# Fitting an antibody to the strands and loops of a BrnT family toxin

The antibody Fv described here covers a patch of strands and adjoining loops on a bacterial BrnT family toxin. Part of this surface is hydrophobic, built from phenylalanine, isoleucine and proline, while the part beside it carries charged and polar side chains. All structures and binding effects below are computed predictions, not measurements.

Target sequence: MEIEFDPAKNERNIAERGISFDQASQFDFSTARIVEDTRHNYPERRFQALGLLADRLYMLVFAPIAGGIRVISLRKANKREVRRYEQTP

Starting antibody: VH: QVQLVQSGAEVKKPGSSVKVSCKASGYDFTKYAHSWVRQAPGQGLEYLGIIIPMFNIKNYNEKFKGRVTITADKSTSTAYMELSSLRSEDTAVYYCARLGISGDSGNFDIDVWGQGTMVTVSS VL: DVVMTQSPLSLPVTLGQPASISCRSSQSLVNTDGTNQLYWFQQRPGQSPRRLIYEASNRASGVPDRFSGSGSGTDFTLKISRVEAEDVGVYYCMQNLQSPTTFGQGTKLEIK

Predicted structure:
């Protein structure tokens, strides 16, 4: 799976969160809970994915691209998101 | 060589459900998105929803208020659309369509259509 | 929802004459990559739709040169330079930038 992103955003995410967007290649889409991101009228279709990366739950915001994804944000899930994931089958 | 072949015509009563199949051939089913679009007699095209197997995405037109369910079976390269609580206004030809994803920003492009499945809802 | 408005809805044309179909969207269709997410389909009588134009101006494979698309943002046009008998059918514009995907009402092209 190809992973694309804004290098400046990735550097900021590493500095602030210790997480590289390259790690999204290990994200488990098969058990993720995904909704389209319609919070704004973005000039592209974006998706919010709540799913596992290694043994921990992450929130991935991405756009599908040819051969993979473009990562918009990647962070650990907060407590509310973890509860939501665990309660919904 | 690339084909989408849909199940045959159906006659249904109001309140029942219908499930239409769409078998893909000539390409890797899991690398494409598939959507469903319907057309009532003499009317235009109306989007129902999409499935993107690579990302486990299912997304539906809110107009159908949870009456539509889209699924896929990777082992048979087949997409399904189920519409429940049928009404007479659901009488239409139902199309499956393949979408490629292109560009760096997720450009969805319908490039192949199935032959259509007529669903008639009458009492 | 993004509203797609086609004009005219009925288009009688003399063989060999040009035809032009307008499509307007209620919102800009320009994607992050600068492309317009506007598509044109042709539906001949009794057939499934087929793709004519993708991303506003690109002709799909196997589509004759007499078909062209133009426009940007919210205003788009499909042109047929010289109408042939095989061009009879209904033409739809579609946007796929915003969920849900939406279509224009269709333009029925007929030979008069």

Residues are numbered sequentially along each chain, not by an antibody numbering scheme. The heavy chain meets the target around F29, F47, F62 and P64, and the light chain lies along the target loop from N41 to R45. Each mutant is made from and compared with the parent sequence, meaning the best design so far. Its substitutions carry forward only if it ranks higher.

## The edges of CDR-H3 and CDR-L1

The first mutant combines heavy-chain G103->K with light-chain Q37->N. The glycine, in CDR-H3, only grazes target A66, and the glutamine has no consistent target contact. The pair comes out behind in the prediction. The model cannot place this mutant reliably, so its contacts are unknown. A long, charged lysine may fit poorly where the loop has a flexible glycine.

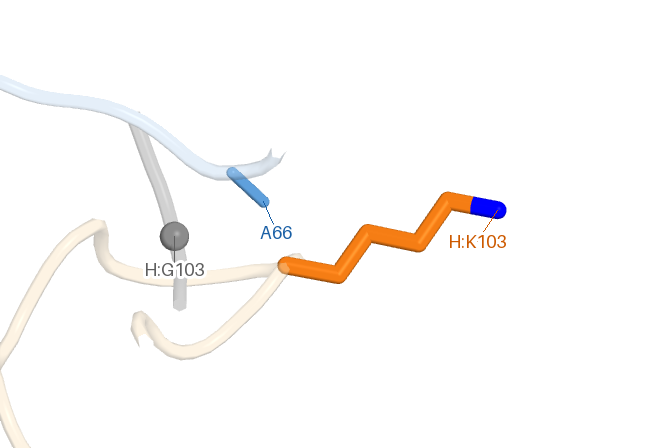
Heavy-chain G103->K beside target A66, with the old residue in gray, the new side chain in orange and the target in blue. Throughout, dashed lines are the polar contacts of just the one model drawn; the description keeps to bonds found in a majority of the models.

Light-chain V30->F, N31->R and S99->N come next. V30 brushes target P43, N31 brushes target P43 and E44, and S99 hydrogen-bonds to target E36. This mutant ranks lower, with no dependable bound structure. Larger side chains could crowd the target loop, or asparagine could miss the bond that the serine hydroxyl makes.

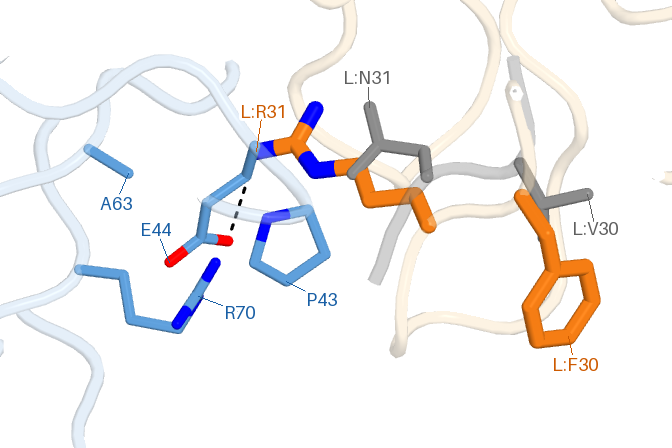
Light-chain N31->R and V30->F with target P43, E44, A63 and R70.

## CDR-H2 and the light-chain rim

Heavy-chain I57->V shortens a side chain resting on target I34 and F47, while light-chain Q27->T replaces a hydrogen-bond partner of target N41. Together they are expected to reduce affinity. The new contacts are uncertain, but both replacements are shorter and may fail to reach their partners despite their similar chemistry.

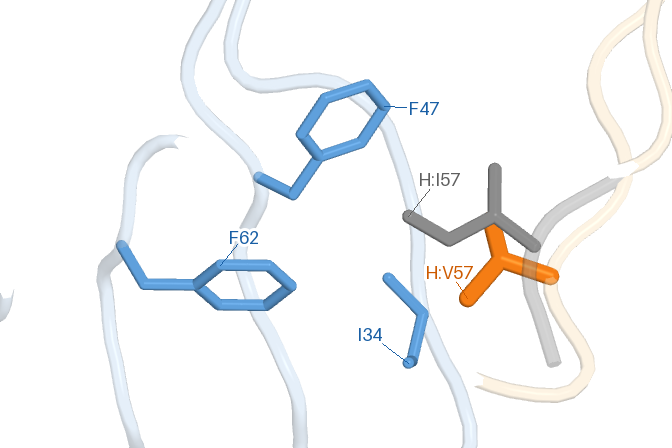
Heavy-chain I57->V, overlaid on the parent's pose, with target I34, F47 and F62.

Heavy-chain N59 hydrogen-bonds to target E36, and light-chain L97 lies against target P43. With N59->E and L97->A, the antibody is less likely to bind, by the model, and no reliable arrangement emerges. Glutamate would plausibly be repelled by target E36, and alanine offers the proline ring less hydrophobic surface.

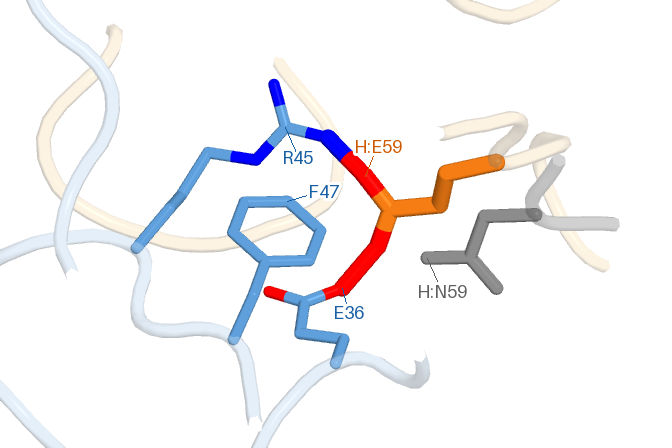
Heavy-chain N59->E near target E36, R45 and F47.

## CDR-H3 and the loop around target I65

Heavy-chain I101->L and S102->D are tested with light-chain D33->R. I101 sits against target P64 and I65, S102 skims target A66, and D33 makes no lasting contact. The combination is predicted to be tolerated, ranking about level with the parent sequence, which is retained.

Heavy-chain L101 keeps the packing on I65 but not on P64, and D102 has no steady partner. Light-chain R33 forms a salt bridge with target E4 but also approaches the positive charge of target R70. Gains and losses may cancel.

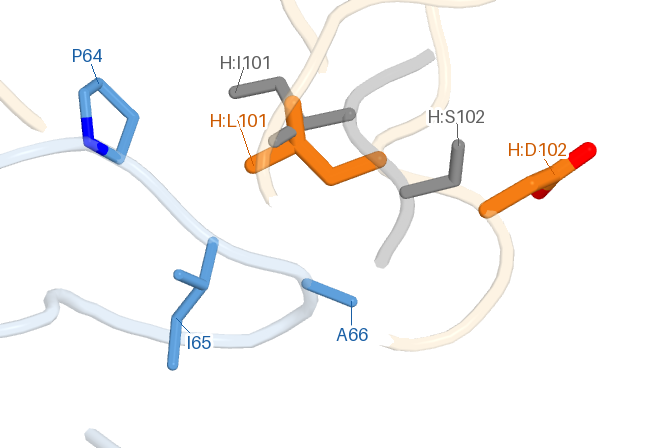
Heavy-chain I101->L and S102->D along target P64, I65 and A66.

Another mutant joins heavy-chain G103->A and S105->Y to light-chain T32->V. G103 and S105 lightly touch target A66 and I65, respectively. T32 rests on target E44 and shares a backbone-to-backbone hydrogen bond with target P43. The set is predicted to be damaging, and its geometry remains unresolved. Added bulk might disturb CDR-H3, while valine removes a hydroxyl beside an acidic target residue.

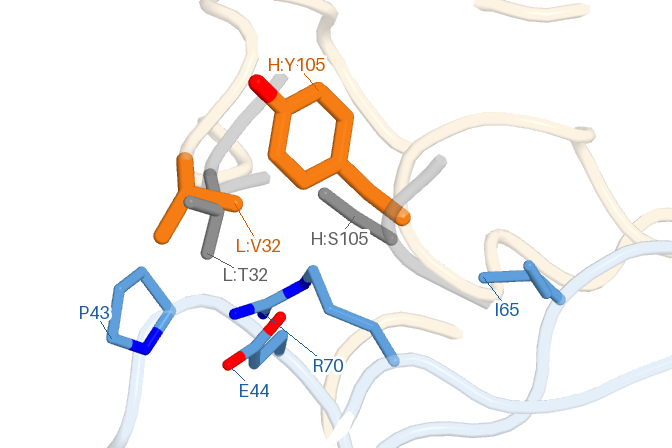
Light-chain T32->V and heavy-chain S105->Y with target P43, E44, I65 and R70.

Heavy-chain I101->G and G106->A both face target P64 and I65, which the isoleucine packs against and the glycine only skims. The mutant ranks lower and cannot be positioned with confidence. Removing the isoleucine side chain probably sacrifices hydrophobic packing, although its effect cannot be separated from that of the alanine.

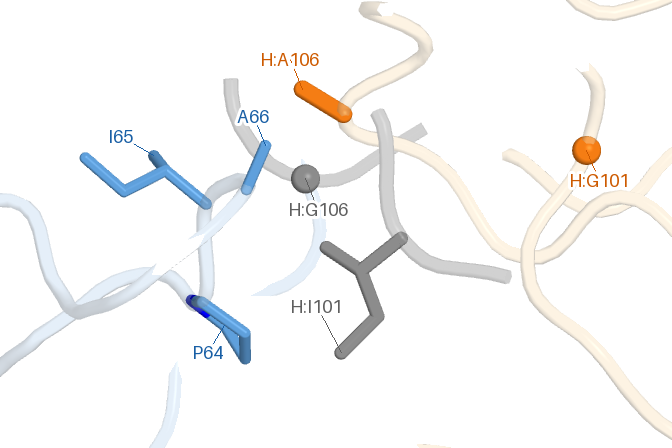
Heavy-chain G106->A and I101->G, overlaid on the parent's pose, with target P64, I65 and A66.

The same heavy-chain neighbors of target P64 and I65 now receive polar side chains, I101->E and G106->N. These substitutions are expected to reduce affinity. No trustworthy contacts are available, but pressing a carboxylate against nonpolar residues would cost it water without supplying a partner.

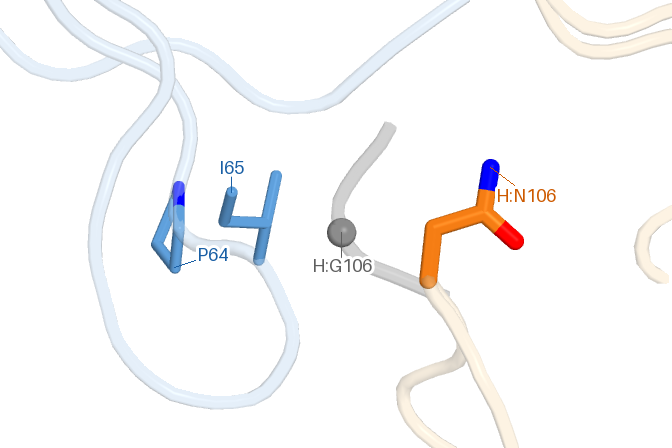
Heavy-chain G106->N, overlaid on the parent's pose, beside target P64 and I65.

## Around target P43 and F62

Light-chain V30->W, Q98->Y and P100->E are introduced together. V30 grazes target P43, Q98 lies against target N41 and hydrogen-bonds to the backbone of target Y42, and P100 has no regular contact. The prediction puts this mutant behind the parent sequence without settling on a structure. Tyrosine may lose the glutamine's hydrogen bond, and replacing proline may loosen CDR-L3.

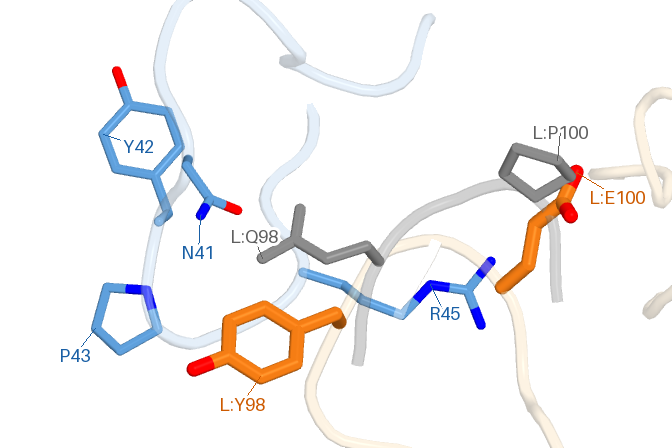
Light-chain Q98->Y and P100->E with target N41, Y42, P43 and R45.

In the heavy chain, F55->L accompanies I101->L and S105->D. F55 nestles among target F29, F62, P64 and I69, I101 meets target P64 and I65, and S105 just reaches I65. By the model, this mutant is less likely to bind, and its placement is uncertain. Leucine may fill the hydrophobic patch less completely than the phenyl ring at position 55, though the other substitutions could contribute.

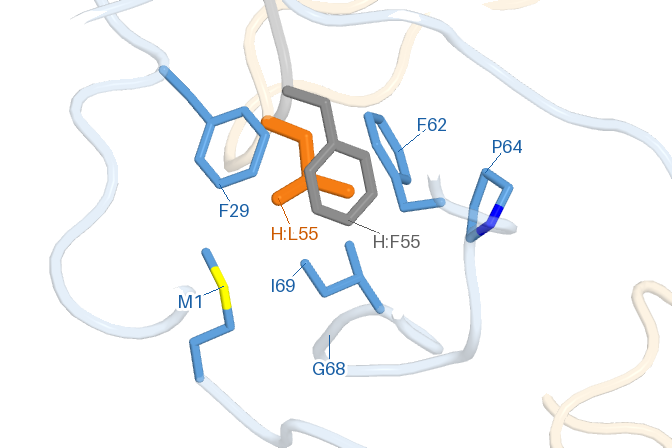
Heavy-chain F55->L among target M1, F29, F62, P64, G68 and I69.

Light-chain V30->I and P100->H alter a residue in glancing contact with target P43 and one with no stable target contact. The mutant ranks lower. It has no reliable bound structure, and the sparse original contacts do not explain the result.

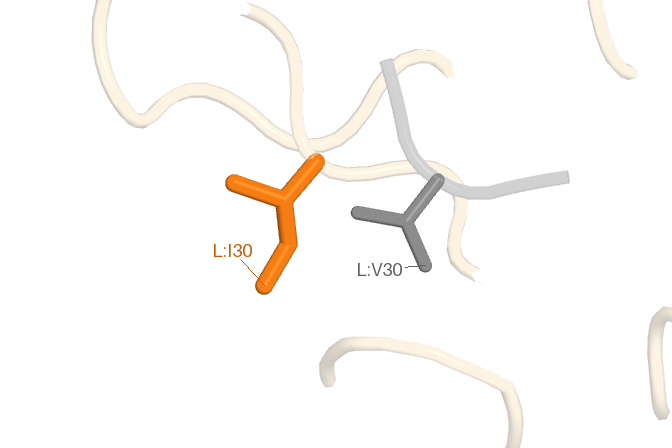
Light-chain V30->I, with no target residue close enough to be drawn.

## Around target R45 and the amino terminus

Heavy-chain F108->W enlarges a ring lying against target R45 and P64. It is paired with light-chain D33->R, where the aspartate has no steady partner. This mutant comes out ahead in the prediction and becomes the parent sequence.

Heavy-chain W108 keeps both contacts and also reaches target F47, suggesting that the broader indole covers this surface better. Light-chain R33 again forms a salt bridge with target E4 while lying near target R70. Either substitution, or both, may supply the gain.

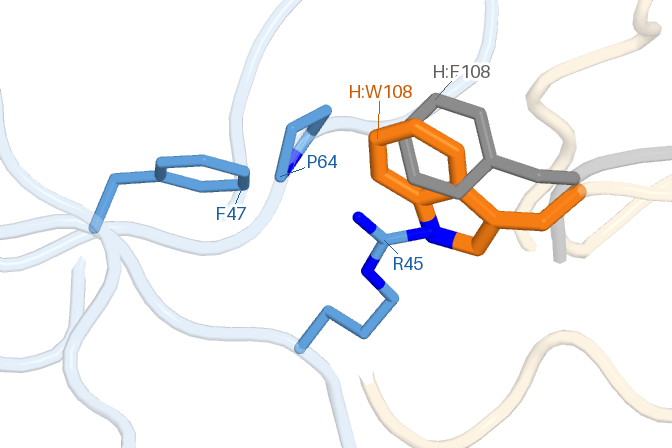
Heavy-chain F108->W against target R45, F47 and P64.

Next are heavy-chain A33->G and M54->Q. The alanine, in CDR-H1, has no persistent contact, while the methionine, in CDR-H2, leans on target M1 and G67. The pair is expected to enhance affinity greatly, and both substitutions join the parent sequence.

Heavy-chain G33 remains without a steady contact and Q54 merely grazes target F29, but nearby heavy-chain N56 gains a hydrogen bond to the backbone of target A32. The substitutions may let CDR-H2 settle more favorably, so that the benefit appears at a residue that is itself unchanged.

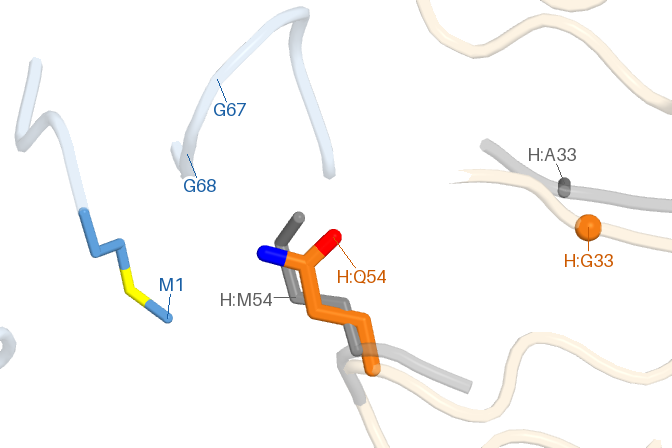
Heavy-chain M54->Q and A33->G with target M1, G67 and G68.

Light-chain N31->M and N96->Y replace an asparagine that brushes target P43 and another that hydrogen-bonds to target R45. The result ranks far lower. M31 still brushes P43, whereas Y96 lies against R45 without the hydrogen bond. Light-chain T32 also loses its packing against target P43 and E44. The bulky ring may both remove a polar anchor and shift the target loop away from CDR-L1.

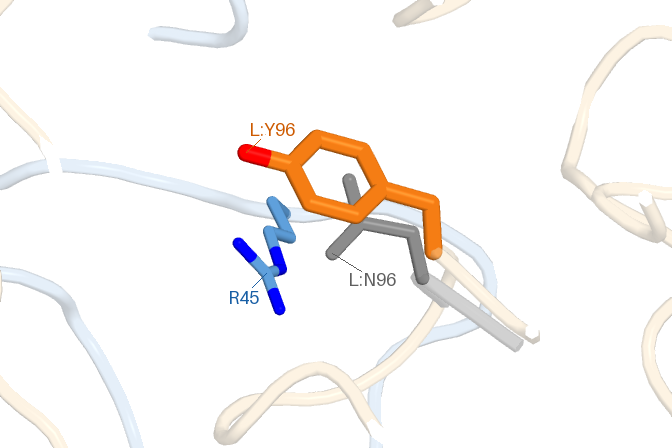
Light-chain N96->Y beside target R45.

## CDR-H3 and the partners of target E36

Heavy-chain G100->A and G106->S are combined with light-chain Q37->N. G106 lightly touches target P64 and I65, and the other two have no consistent contact. The combination is predicted to be advantageous, and all three substitutions enter the parent sequence.

The contacts are essentially unchanged and do not explain the gain. Replacing two glycines could restrain CDR-H3 in a useful shape. Light-chain Q37->N also appears in the lower-ranked first mutant, a reminder that a combination's result is not a verdict on each member.

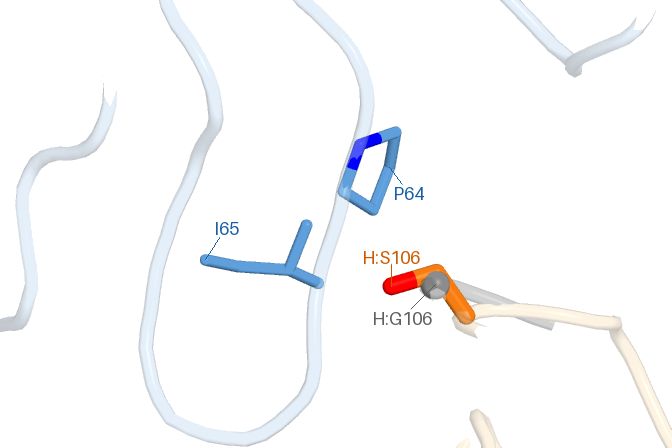
Heavy-chain G106->S next to target P64 and I65.

Heavy-chain Q54->Y and light-chain S99->Y introduce two tyrosines. Q54 now skims target M1 and F29, and S99 hydrogen-bonds to target E36. The model finds this mutant much less likely to bind. Heavy-chain Y54 rests on M1, and light-chain Y99 presses against target E36 and T38 without the serine's bond. Heavy-chain N56 also loses a hydrogen bond that it makes to the backbone of target F29 in the parent. The added packing seems a poor exchange for these polar contacts.

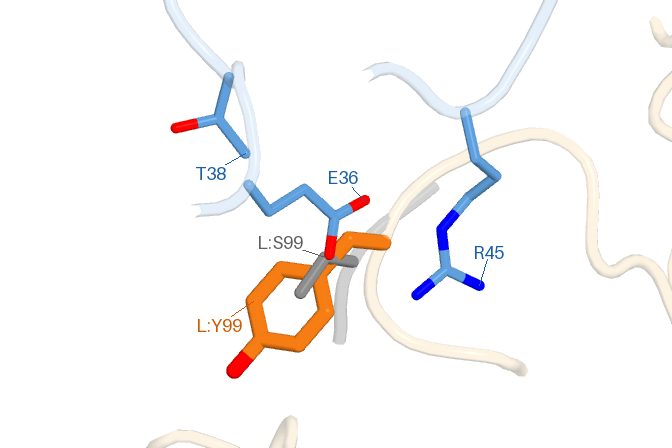
Light-chain S99->Y with target E36, T38 and R45.

Heavy-chain G33->A and W108->F restore two starting residues, alongside heavy-chain I101->G. G33 has no steady partner, W108 covers target R45, F47 and P64, and I101 lies on target P64 and I65. This mutant comes out far behind in the prediction. A33 adds no contact, F108 packs only against P64, and G101 just grazes target A66. The bond from heavy-chain N56 to the target F29 backbone is also lost. Reduced packing across CDR-H3 is a likely cause.

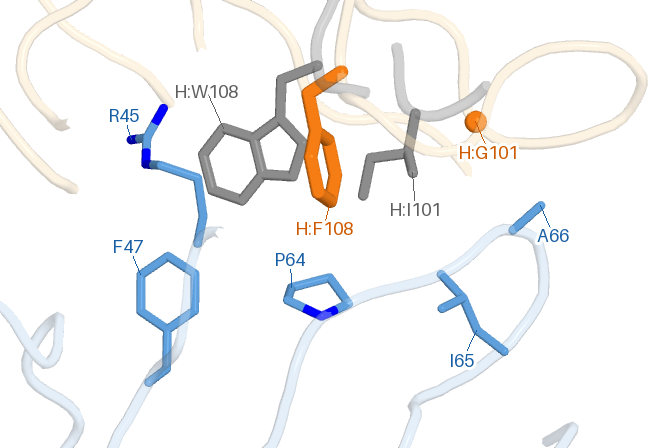
Heavy-chain W108->F and I101->G with target R45, F47, P64, I65 and A66.

Heavy-chain N59->F and light-chain S99->A replace hydrogen-bond partners of target E36. With them comes light-chain T32->S, at a residue that packs against target P43 and E44 and bonds to the P43 backbone. The set is predicted to be severely damaging.

Heavy-chain F59 and light-chain A99 only brush target E36 and R45. Light-chain S32 keeps its P43 contacts and trades packing on E44 for a hydrogen bond, while light-chain R33 picks up a close approach to the like-charged target R70. Stripping the E36 carboxylate of its partners probably outweighs the new bond.

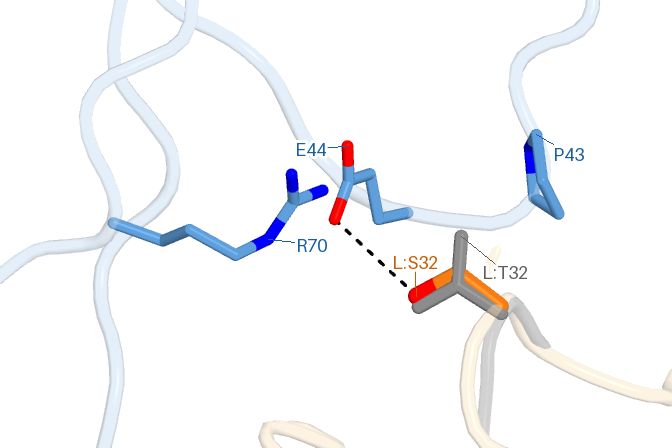
Light-chain T32->S with target P43, E44 and R70.

## The whole interface

The best design overall carries heavy-chain A33->G, M54->Q, G100->A, G106->S and F108->W, with light-chain D33->R and Q37->N. It ranks far higher than the starting antibody, and its interface is predicted with confidence.

Final antibody: VH: QVQLVQSGAEVKKPGSSVKVSCKASGYDFTKYGHSWVRQAPGQGLEYLGIIIPQFNIKNYNEKFKGRVTITADKSTSTAYMELSSLRSEDTAVYYCARLAISGDSSNWDIDVWGQGTMVTVSS VL: DVVMTQSPLSLPVTLGQPASISCRSSQSLVNTRGTNNLYWFQQRPGQSPRRLIYEASNRASGVPDRFSGSGSGTDFTLKISRVEAEDVGVYYCMQNLQSPTTFGQGTKLEIK

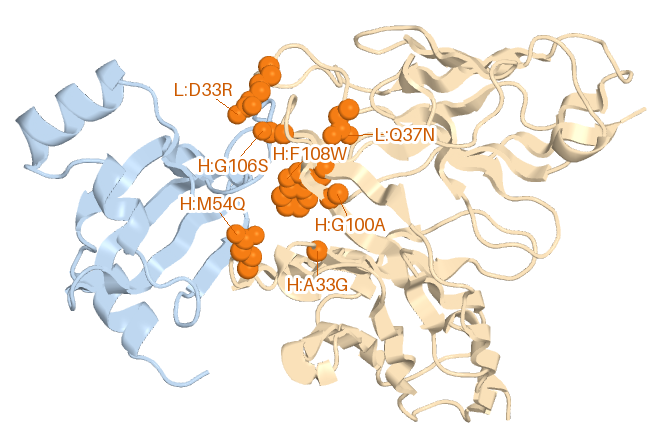
The whole final complex, with the target in pale blue, the antibody in pale orange and the side chains that differ from the start as orange spheres.

The predictions favor substantial hydrophobic side chains over the target's nonpolar patch. Heavy-chain F55 supplies a ring among target F29, F62, P64 and I69, and heavy-chain W108 spans target R45, F47 and P64. Branched aliphatic residues complete the cover, with heavy-chain I57 on target F47 and F62 and heavy-chain I101 on target P64 and I65.

Around that core, they favor compact hydrogen-bonding residues: heavy-chain N56 for the target backbone at F29, S30 and A32, heavy-chain N59 and light-chain S99 for target E36, and light-chain N96 for target R45. Light-chain Q27, T32, L97 and Q98 hold the target loop from N41 to E44, and light-chain R33 offers a positive charge to target E4. Heavy-chain G33, Q54, A100 and S106 touch little but belong to favored combinations, perhaps through loop shape.

Because every mutant changes several residues, the warnings are also inferences. The predictions argue against aromatic replacements for the partners of target E36 and R45, an acid facing target E36, and shrinking or charging the hydrophobic core.